# Fitting a minibinder to an RNA-binding protein, swap by swap

The surface this binder covers is a patch of helices, bordered by loops and a little strand, on an RNA-binding protein. Arginines and lysines crowd much of it, with leucines and other oily side chains among them.

The target, possibly one domain of a larger protein: MATQKFMGRNQLVARLGAQVGSPEKATAILKARGDMDASGALTSKGKKRDSMTAAERAKDRAARASGKSPAKFSYNPKTNTAKLKGF

The starting design, a 91-residue minibinder: MSLEELEKYTLESAEEQLEKYFDILESGDITDKEYKEVIDGFVDLIKDIWQKFVSHGKESAEAFLRNPRMQKKLKRFRKLVDKYLEKKAKQ

Co-folded model of the target and the binder:
Amino acid sequence: MATQKFMGRNQLVARLGAQVGSPEKATAILKARGDMDASGALTSKGKKRDSMTAAERAKDRAARASGKSPAKFSYNPKTNTAKLKGF
Amino acid sequence: MSLEELEKYTLESAEEQLEKYFDILESGDITDKEYKEVIDGFVDLIKDIWQKFVSHGKESAEAFLRNPRMQKKLKRFRKLVDKYLEKKAKQ
């Protein structure tokens, strides 16, 4: 039995929708993020982000917030955040 | 790592992450940028939970999300997001 490590479009909409109140709210969020296009398909950005690890996603969030490279951060699994390395 | 250990660590991590989002969402001066960052983190959290549990079957992720402590925090998150969106709609 193969184990799929990423959600994919349908599971993402279903799981996020259960938490935000509806599939319609979930798709609105994903479109606003640029993860989903107008037709409801995942964009290149959405597919890439779906395939990331938790550490990669956390570093990407910190990088965008700070303007620094993701490589400058280390992942903290306790808080699911990334902090600048002592480099 | 056993399923039980995974559940314990994931619960602790998810709760800490959500508590940070509560602090931001409950501030009186949340900006559109801060809201988008919170939402980005939340969408990632849902993906992170899925990835952690998928090797134990999809039902394990669903059972984790049904945990009463998780549900309490997830419902609080939704209420805070709805409150922000109502405020924005009135502008």
């Amino acid at each position: 039995m193969a184990t799929q490590k990423f959600m994919g479009r349908n599971q993402l909409v279903a799981r996020l929708g259960a938490q935000v109140g509806s599939p319609e709210k979930a798709t609105a969020i994903l479109k606003a993020r640029g993860d989903m296009d107008a037709s409801g398909a995942l964009t290149s950005k959405g597919k890439k982000r779906d395939s990331m690890t938790a550490a990669e996603r956390a570093k990407d969030r910190a990088a965008r917030a700070s303007g620094k490279s993701p490589a400058k951060f280390s992942y903290n699994p306790k808080t699911n955040t990334a902090k600048l390395k002592g480099f | 790592m056993s399923l039980e250990e995974l559940e314990k660590y994931t619960l602790e991590s998810a709760e800490e992450q959500l508590e940070k989002y509560f602090d931001i969402l409950e501030s009186g001066d949340i900006t559109d940028k801060e809201y988008k960052e919170v939402i980005d983190g939340f969408v990632d959290l849902i993906k992170d939970i899925w990835q952690k549990f998928v090797s134990h079957g999809k039902e394990s992720a669903e059972a984790f999300l049904r945990n009463p402590r998780m549900q309490k925090k997830l419902k609080r998150f939704r209420k805070l997001v709805d409150k922000y969106l109502e405020k924005k709609a009135k502008q």

The binder's second helix makes most of the initial contacts, with help from its first, third and fourth. A script chooses each round's swaps and applies them to the best design so far. All structures and outcomes here are computed rather than measured, so read every effect on binding as a prediction.

## Round 1: Gln17→Thr, Leu74→Gln

The binder's Gln17, in helix 1, hydrogen-bonds to target Asn80, while Leu74, in helix 4, grazes target Gln19. Scoring the pair suggests far poorer predicted binding, so the starting design stays.

Gln74 gains a hydrogen bond to target Gln19, but Thr17 makes no lasting contact, and binder Asp44 loses its salt bridge to target Arg33. These losses probably outweigh the gain, though either swap could be responsible.

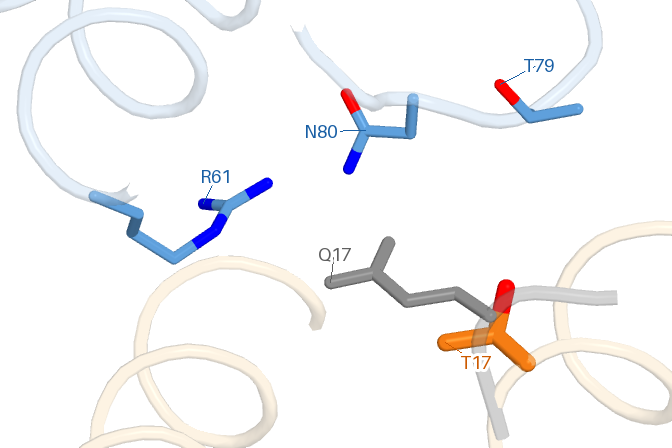
Gln17→Thr, with the old side chain in gray, the new one in orange, and target Arg61, Thr79 and Asn80 in blue. These views use one predicted model apiece and draw its polar contacts as dashes; a bond that most other predictions lack is treated as absent in the text.

## Round 2: Asp44→Glu

Asp44, in the binder's helix 2, forms salt bridges with target Arg33, Arg49 and Arg61. With Asp44→Glu applied, binding is predicted to be sharply reduced, and the swap is dropped.

The variant has no reliable placement on the target. Since the charge is unchanged, the extra methylene may push the carboxylate out of position among the arginines.

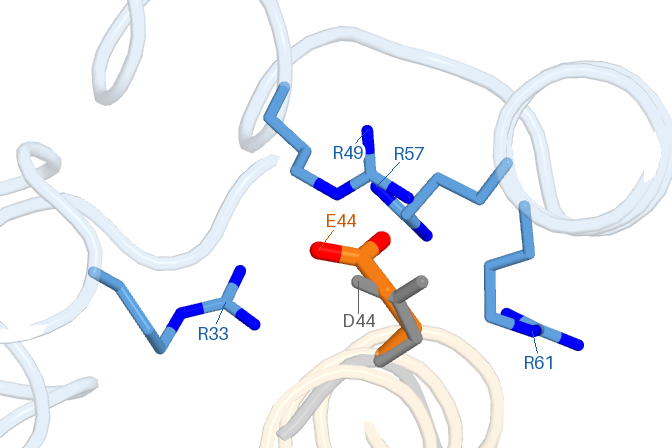
Asp44→Glu, overlaid on the earlier design's pose, among target Arg33, Arg49, Arg57 and Arg61.

## Round 3: Gln51→Phe, Glu62→Lys

Binder Gln51, in helix 2, hydrogen-bonds to the target's Met52 backbone and Arg57. Glu62, in helix 3, pairs with target Arg15. The predicted binding outlook is negative, and neither swap is kept.

Phe51 rests against target Lys5, Phe6 and Met7 but gives up the hydrogen bonds, while Lys62 puts a positive charge beside target Arg15. Either change could hurt.

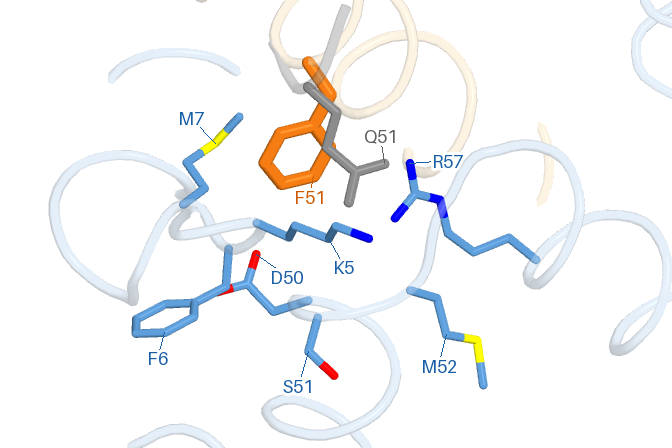
Gln51→Phe near target Lys5, Phe6, Met7, Met52 and Arg57.

## Round 4: Gln17→Glu, Asp44→Ser, Ile46→Leu, Arg78→Glu

Binder Gln17 contacts target Asn80, Asp44 meets the arginine cluster, and Ile46 leans on target Met7. Arg78, in helix 4, lies against target Val20 and Gly21, close to the similarly charged Lys25. Scoring these swaps suggests much poorer computed binding, and all are discarded.

No convincing complex emerges. Removing the charge that faces the arginines is a plausible cause, but it is not tested alone.

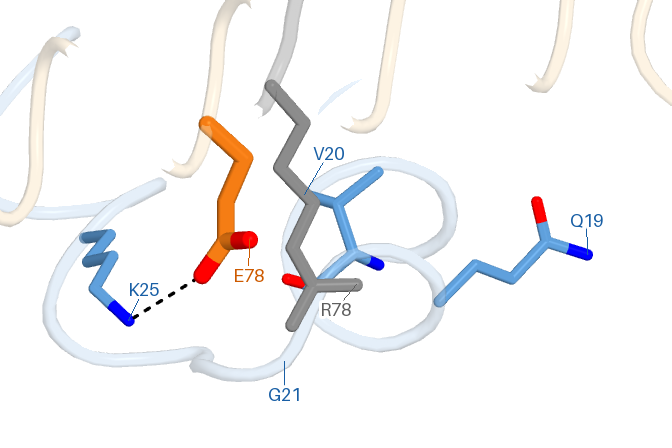
Arg78→Glu beside target Gln19, Val20, Gly21 and Lys25.

## Round 5: Glu16→Arg

Glu16, in the binder's helix 1, only brushes target Lys78 and Thr79. With Glu16→Arg applied, binding is expected to be enhanced, and this becomes the best design so far.

Arg16 hydrogen-bonds to the target's Lys78 backbone and settles against Thr79, while binder Ser13 loses its own bond to that backbone. The longer side chain seems better able to reach this loop.

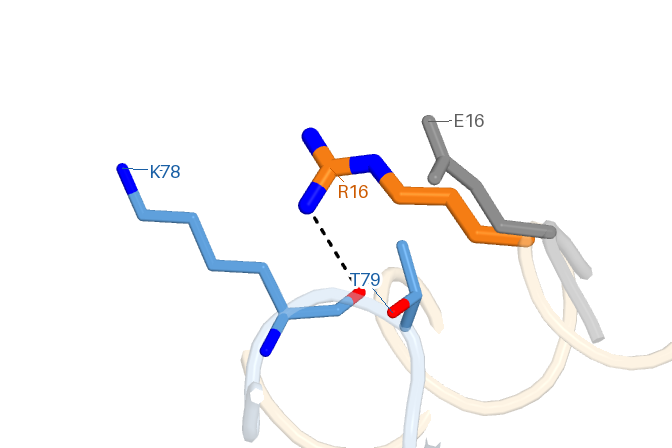
Glu16→Arg next to target Lys78 and Thr79.

## Round 6: Ile46→Ser, Lys47→Ser, Gln51→Leu, Arg78→Glu

Binder Ile46 touches target Met7 and Arg15, and Lys47 lies along target Leu12, Asp50 and Arg57. Gln51 bonds to target Met52 and Arg57, while Arg78 covers target Val20 and Gly21. The modelled binding outlook is strongly negative, so the set is left behind.

The binder cannot be placed with confidence. Trimming neighbouring side chains to serine may remove too much packing, though the other swaps could contribute.

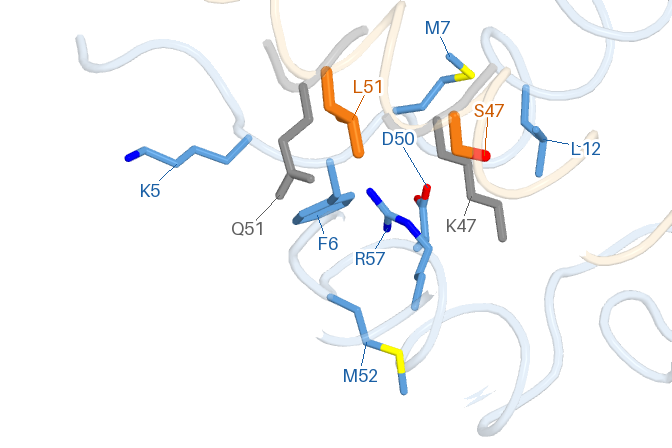
Lys47→Ser and Gln51→Leu, overlaid on the earlier design's pose, with target Met7, Leu12, Met52 and Arg57.

## Round 7: Gln51→Ser

This time binder Gln51, with its hydrogen bonds to target Met52 and Arg57, changes alone. Scoring Gln51→Ser suggests poorer predicted binding, and glutamine stays.

Ser51 only skims target Arg57, and binder Ile46 slips off target Met7. In these surroundings, serine apparently falls short of glutamine's hydrogen-bond partners.

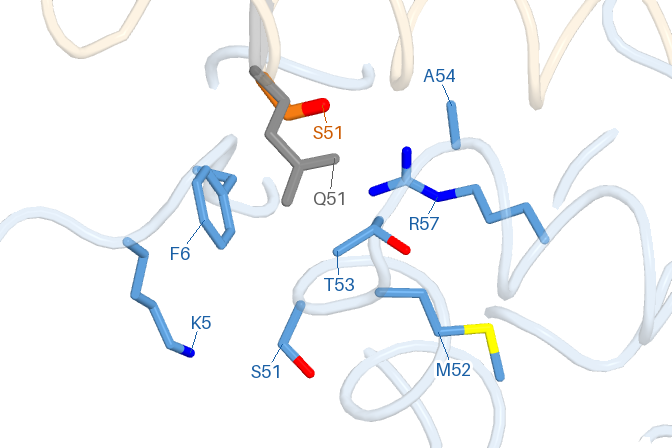
Gln51→Ser near target Met52, Thr53, Ala54 and Arg57.

## Round 8: Trp50→His, Val54→Tyr, Glu62→Asp, Leu65→Tyr

In the binder's helix 2, Trp50 rests on target Met7 and Gln11, and Val54 on target Thr3. In helix 3, Glu62 pairs with target Arg15 and Leu65 grazes target Gln19. With all four applied, predicted binding is enhanced, and they are carried forward.

His50 hydrogen-bonds to the target's backbone at Gln4 and Lys5 and nestles against Phe6 and Met7. Tyr54 lies on target Gln4 and Lys5, with a backbone hydrogen bond to Thr3. Asp62 keeps the salt bridge, and Tyr65 covers target Arg15 and Gln19. A closer fit to the target's N-terminal loop may explain the gain, but no single swap can claim it.

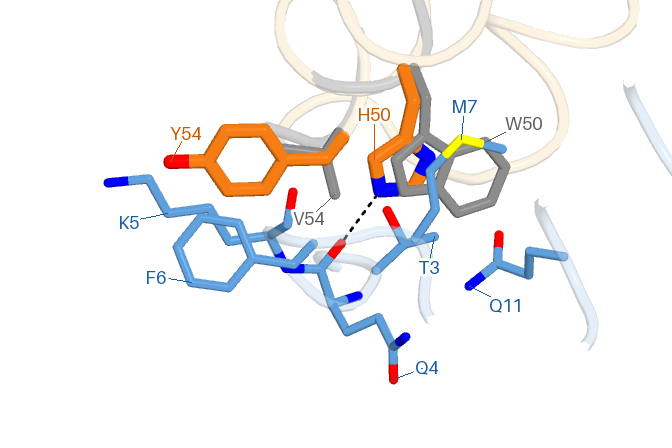
Trp50→His and Val54→Tyr with target Thr3 through Met7 and Gln11.

## Round 9: Glu37→Gln

Glu37, early in the binder's helix 2, makes glancing contact with target Ala65. The computed binding outlook is neutral, so the best design so far stands.

Gln37 is just as loosely engaged, which suggests that charge matters little at this edge.

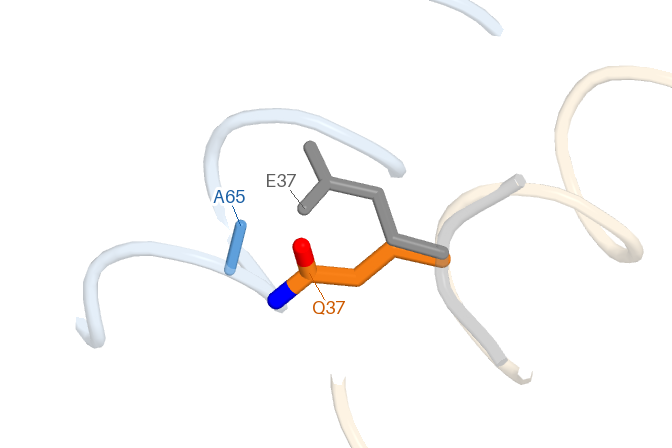
Glu37→Gln beside target Ala65.

## Round 10: Lys33→Leu, Lys47→Asp, His50→Phe, Gly57→Tyr

Binder Lys33 hydrogen-bonds to the backbone of target Ala65, and Lys47 touches target Met7, Leu12, Asp50 and Arg57. His50 holds the target's N-terminal loop, while Gly57, in a binder loop, skims target Thr3. Scoring the set suggests far poorer modelled binding, and it is rejected.

There is no dependable pose to inspect. Phenylalanine cannot make histidine's side-chain hydrogen bonds, and Asp47 might repel target Asp50, but both explanations are guesses.

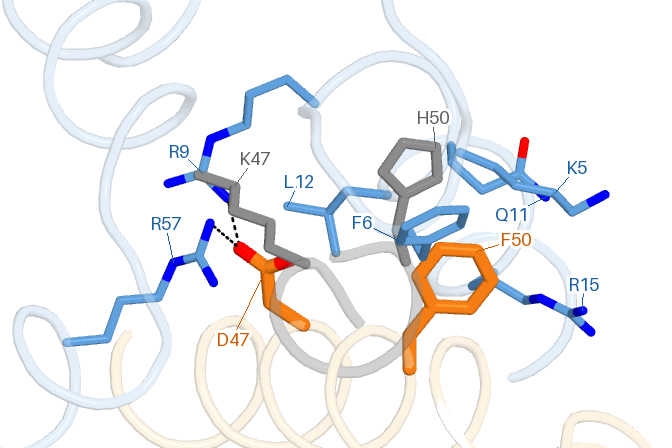
Lys47→Asp and His50→Phe with target Lys5, Phe6, Leu12, Arg15 and Arg57.

## Round 11: Ser13→Phe, Lys33→Tyr, Asp40→Gln, Asp44→Glu

Binder Ser13 and Lys33 bond to the target's backbone at Pro77 and Ala65, respectively. Asp40 forms salt bridges with target Arg33 and Arg64, a helical turn from Asp44 and its arginine partners. With these swaps applied, binding is expected to fall steeply, so none is retained.

The binder's position becomes uncertain. Asp44→Glu was very costly alone and could account for this, while neutralising Asp40 may add to the damage.

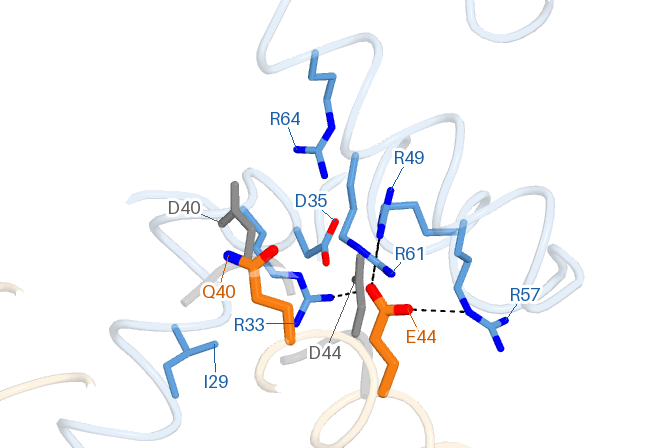
Asp44→Glu and Asp40→Gln among target Arg33, Arg49, Arg57, Arg61 and Arg64.

## Round 12: Tyr54→Trp

Binder Tyr54 lies against target Gln4 and Lys5 and has a backbone hydrogen bond to Thr3. The predicted binding outlook is neutral, and tyrosine remains.

Trp54 keeps the packing without the hydrogen bond, hinting that the ring's broad surface is what counts.

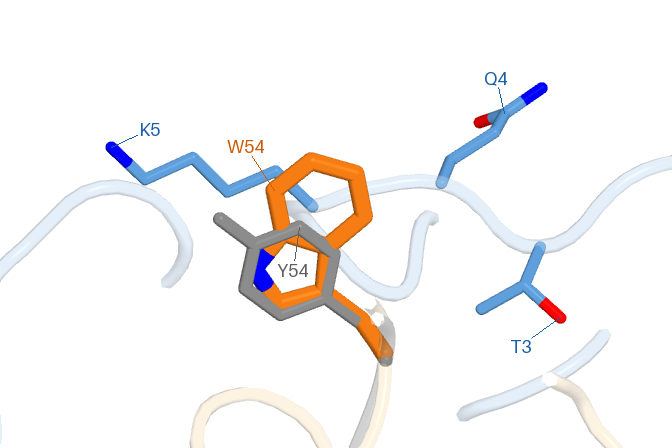
Tyr54→Trp beside target Thr3, Gln4 and Lys5.

## Round 13: Tyr54→Phe

The same tyrosine, facing the target's N-terminal loop, now loses its hydroxyl. Scoring Tyr54→Phe suggests essentially unchanged predicted binding, so the swap is not adopted.

Phe54 also stays against target Gln4 and Lys5 and lacks the Thr3 bond. All three aromatic side chains seem to serve about equally well.

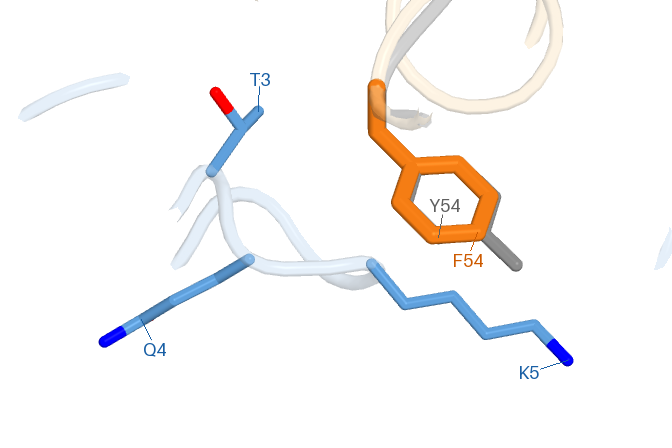
Tyr54→Phe beside target Thr3, Gln4 and Lys5.

## Round 14: His50→Asp

Binder His50 bonds to the backbone of target Gln4 and Lys5 and touches Phe6 and Met7. With His50→Asp applied, modelled binding is reduced, and histidine is kept.

The aspartate still touches target Met7, and gains a hydrogen bond to Gln11 and a salt bridge to Arg15. These apparently fail to replace the hold on the loop's backbone, even on so positive a target.

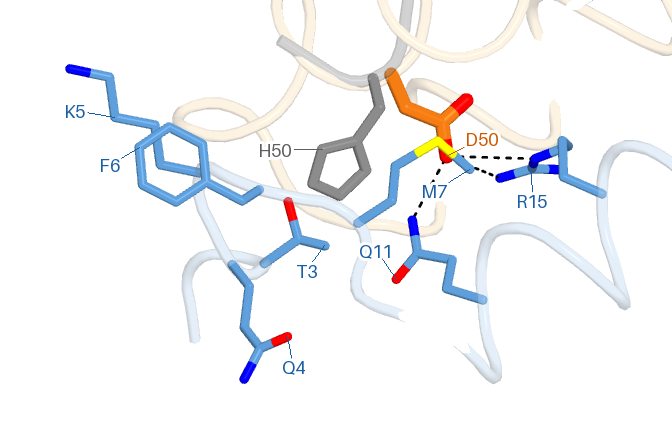
His50→Asp with target Gln4, Lys5, Met7, Gln11 and Arg15.

## Round 15: Asp44→Trp

A large aromatic ring replaces binder Asp44, the partner of target Arg33, Arg49 and Arg61. The computed binding outlook is strongly negative, and the swap is discarded.

Trp44 presses against target Arg49, Met52, Arg57 and Arg61, but the salt bridges vanish, and helix 1 loses hydrogen bonds to target Pro77 and Asn80. Bulk seems a poor substitute for a well-placed charge.

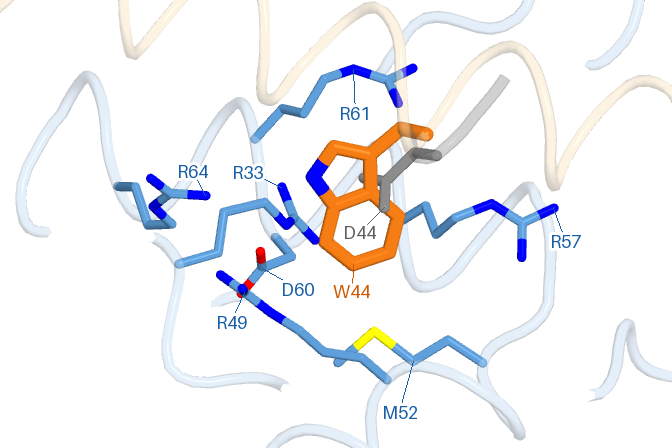
Asp44→Trp among target Arg33, Arg49, Met52, Arg57 and Arg61.

## Round 16: Gln51→Tyr, Leu74→Ala

Binder Gln51 hydrogen-bonds to the backbone of target Met52, while Leu74 hardly reaches target Gln19. Scoring the pair suggests poorer predicted binding, so both are dropped.

Tyr51 trades that bond for contact with target Lys5, and Ala74 remains marginal. Position 51 looks the likelier cause, though a smaller residue at 74 could loosen the binder's own packing.

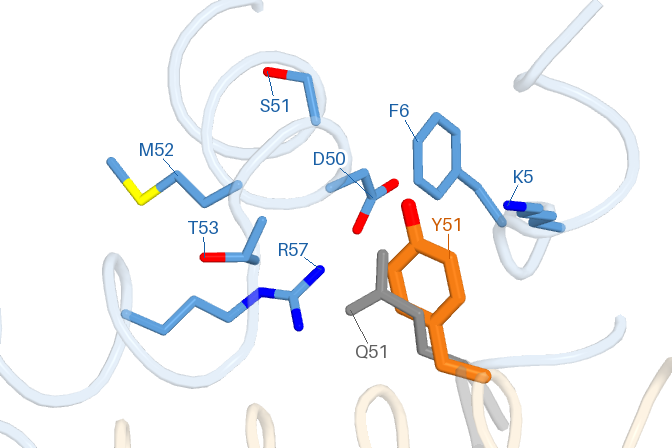
Gln51→Tyr near target Lys5, Phe6, Met52 and Arg57.

## Round 17: His50→Tyr, Lys58→Tyr

Binder His50 engages target Gln4 through Met7, and Lys58, in helix 3, brushes target Thr3. With both swaps applied, binding is predicted to be greatly reduced, and neither survives.

Tyr50 meets target Met7 and Arg15 without bonding to the loop's backbone, while Tyr58 finds no stable partner. As with aspartate, losing histidine's hydrogen bonds is a reasonable suspect.

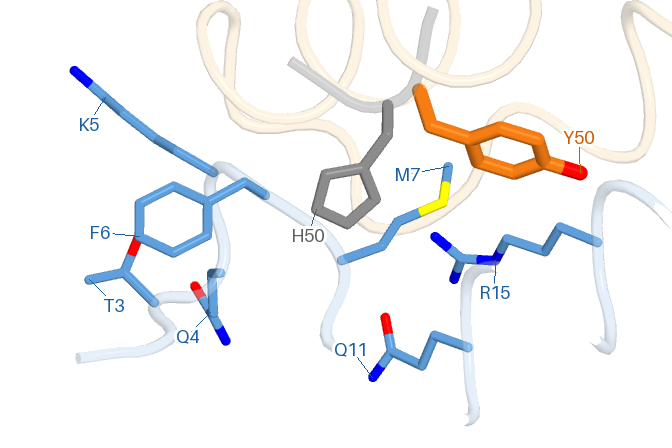
His50→Tyr with target Gln4, Lys5, Phe6, Met7 and Arg15.

## Round 18: Lys47→Gln, Gln51→Ser

Binder Lys47 lies against target Met7, Leu12, Asp50 and Arg57, with its positive charge near Arg33. Gln51 bonds to the backbone of target Met52. The predicted binding outlook is positive, and both swaps join the best design so far.

Gln47 keeps contact with target Leu12 and Arg57 and adds a backbone hydrogen bond to the latter. Ser51 now bonds to both target Met52 and Arg57, which it failed to do in round 7. Removing the repulsion may let helix 2 settle within serine's reach, although the round 8 swaps have also changed its surroundings.

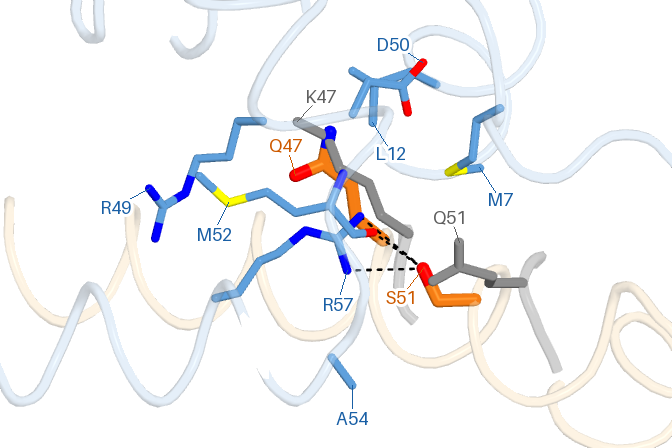
Lys47→Gln and Gln51→Ser with target Leu12, Asp50, Met52 and Arg57.

## Round 19: Tyr35→Phe, Lys52→Asp, Tyr54→Leu, Lys58→Tyr

Binder Lys52 touches target Ala54 and hydrogen-bonds to Asn80, while binder Tyr54 lines the target's N-terminal loop. Tyr35 has no consistent target contact, and Lys58 grazes target Thr3. Scoring these swaps suggests poorer computed binding, and they are set aside.

Phe35, Asp52 and Tyr58 make no lasting target contacts, Leu54 keeps only target Lys5, and binder Ser51 loses its hydrogen bonds. The loss probably comes from loosening this end of helix 2.

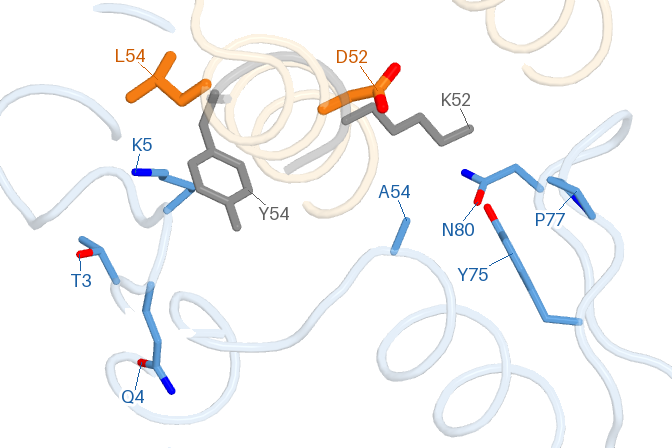
Tyr54→Leu and Lys52→Asp with target Thr3, Gln4, Lys5, Ala54 and Asn80.

## What this target wants from a binder

The best design overall comes from round 18 and is predicted to bind far better than the start, with a confidently modelled interface. It carries Glu16→Arg, Lys47→Gln, Trp50→His, Gln51→Ser, Val54→Tyr, Glu62→Asp and Leu65→Tyr.

Its sequence: MSLEELEKYTLESAERQLEKYFDILESGDITDKEYKEVIDGFVDLIQDIHSKFYSHGKESADAFYRNPRMQKKLKRFRKLVDKYLEKKAKQ

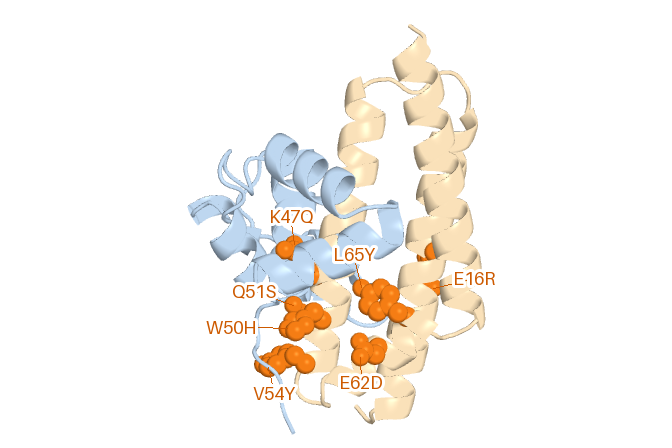
The whole final complex, with the target in pale blue, the binder in pale orange and side chains that differ from the start as orange spheres.

The predictions favor a second helix that presents acids to the target's arginines. Binder Asp44 is the clearest case, since even glutamate fares badly there, and Asp40 and Asp48 flank it with further salt bridges. Alongside, binder Phe42, Val43 and Ile46 form an oily strip against the target around Met7 and Leu16, though none was tested alone.

At the target's N-terminal loop, the predictions favor histidine at binder position 50, bonding to exposed backbone, and an aromatic ring at 54. Position 51 suits a polar side chain that reaches target Met52, with serine succeeding only in the design that also has neutral Gln47. Around the edges, binder Arg16 helps on its own, while Asp62 and Tyr65, both facing target Arg15, arrived within a favorable group.

The changes to avoid are any replacement of binder Asp44 or His50 tried here and, on the weaker evidence of combined swaps, oily or aromatic residues at 51 and a positive charge at 62. An added contact is no guarantee of better predicted binding when it costs a well-placed salt bridge or hydrogen bond.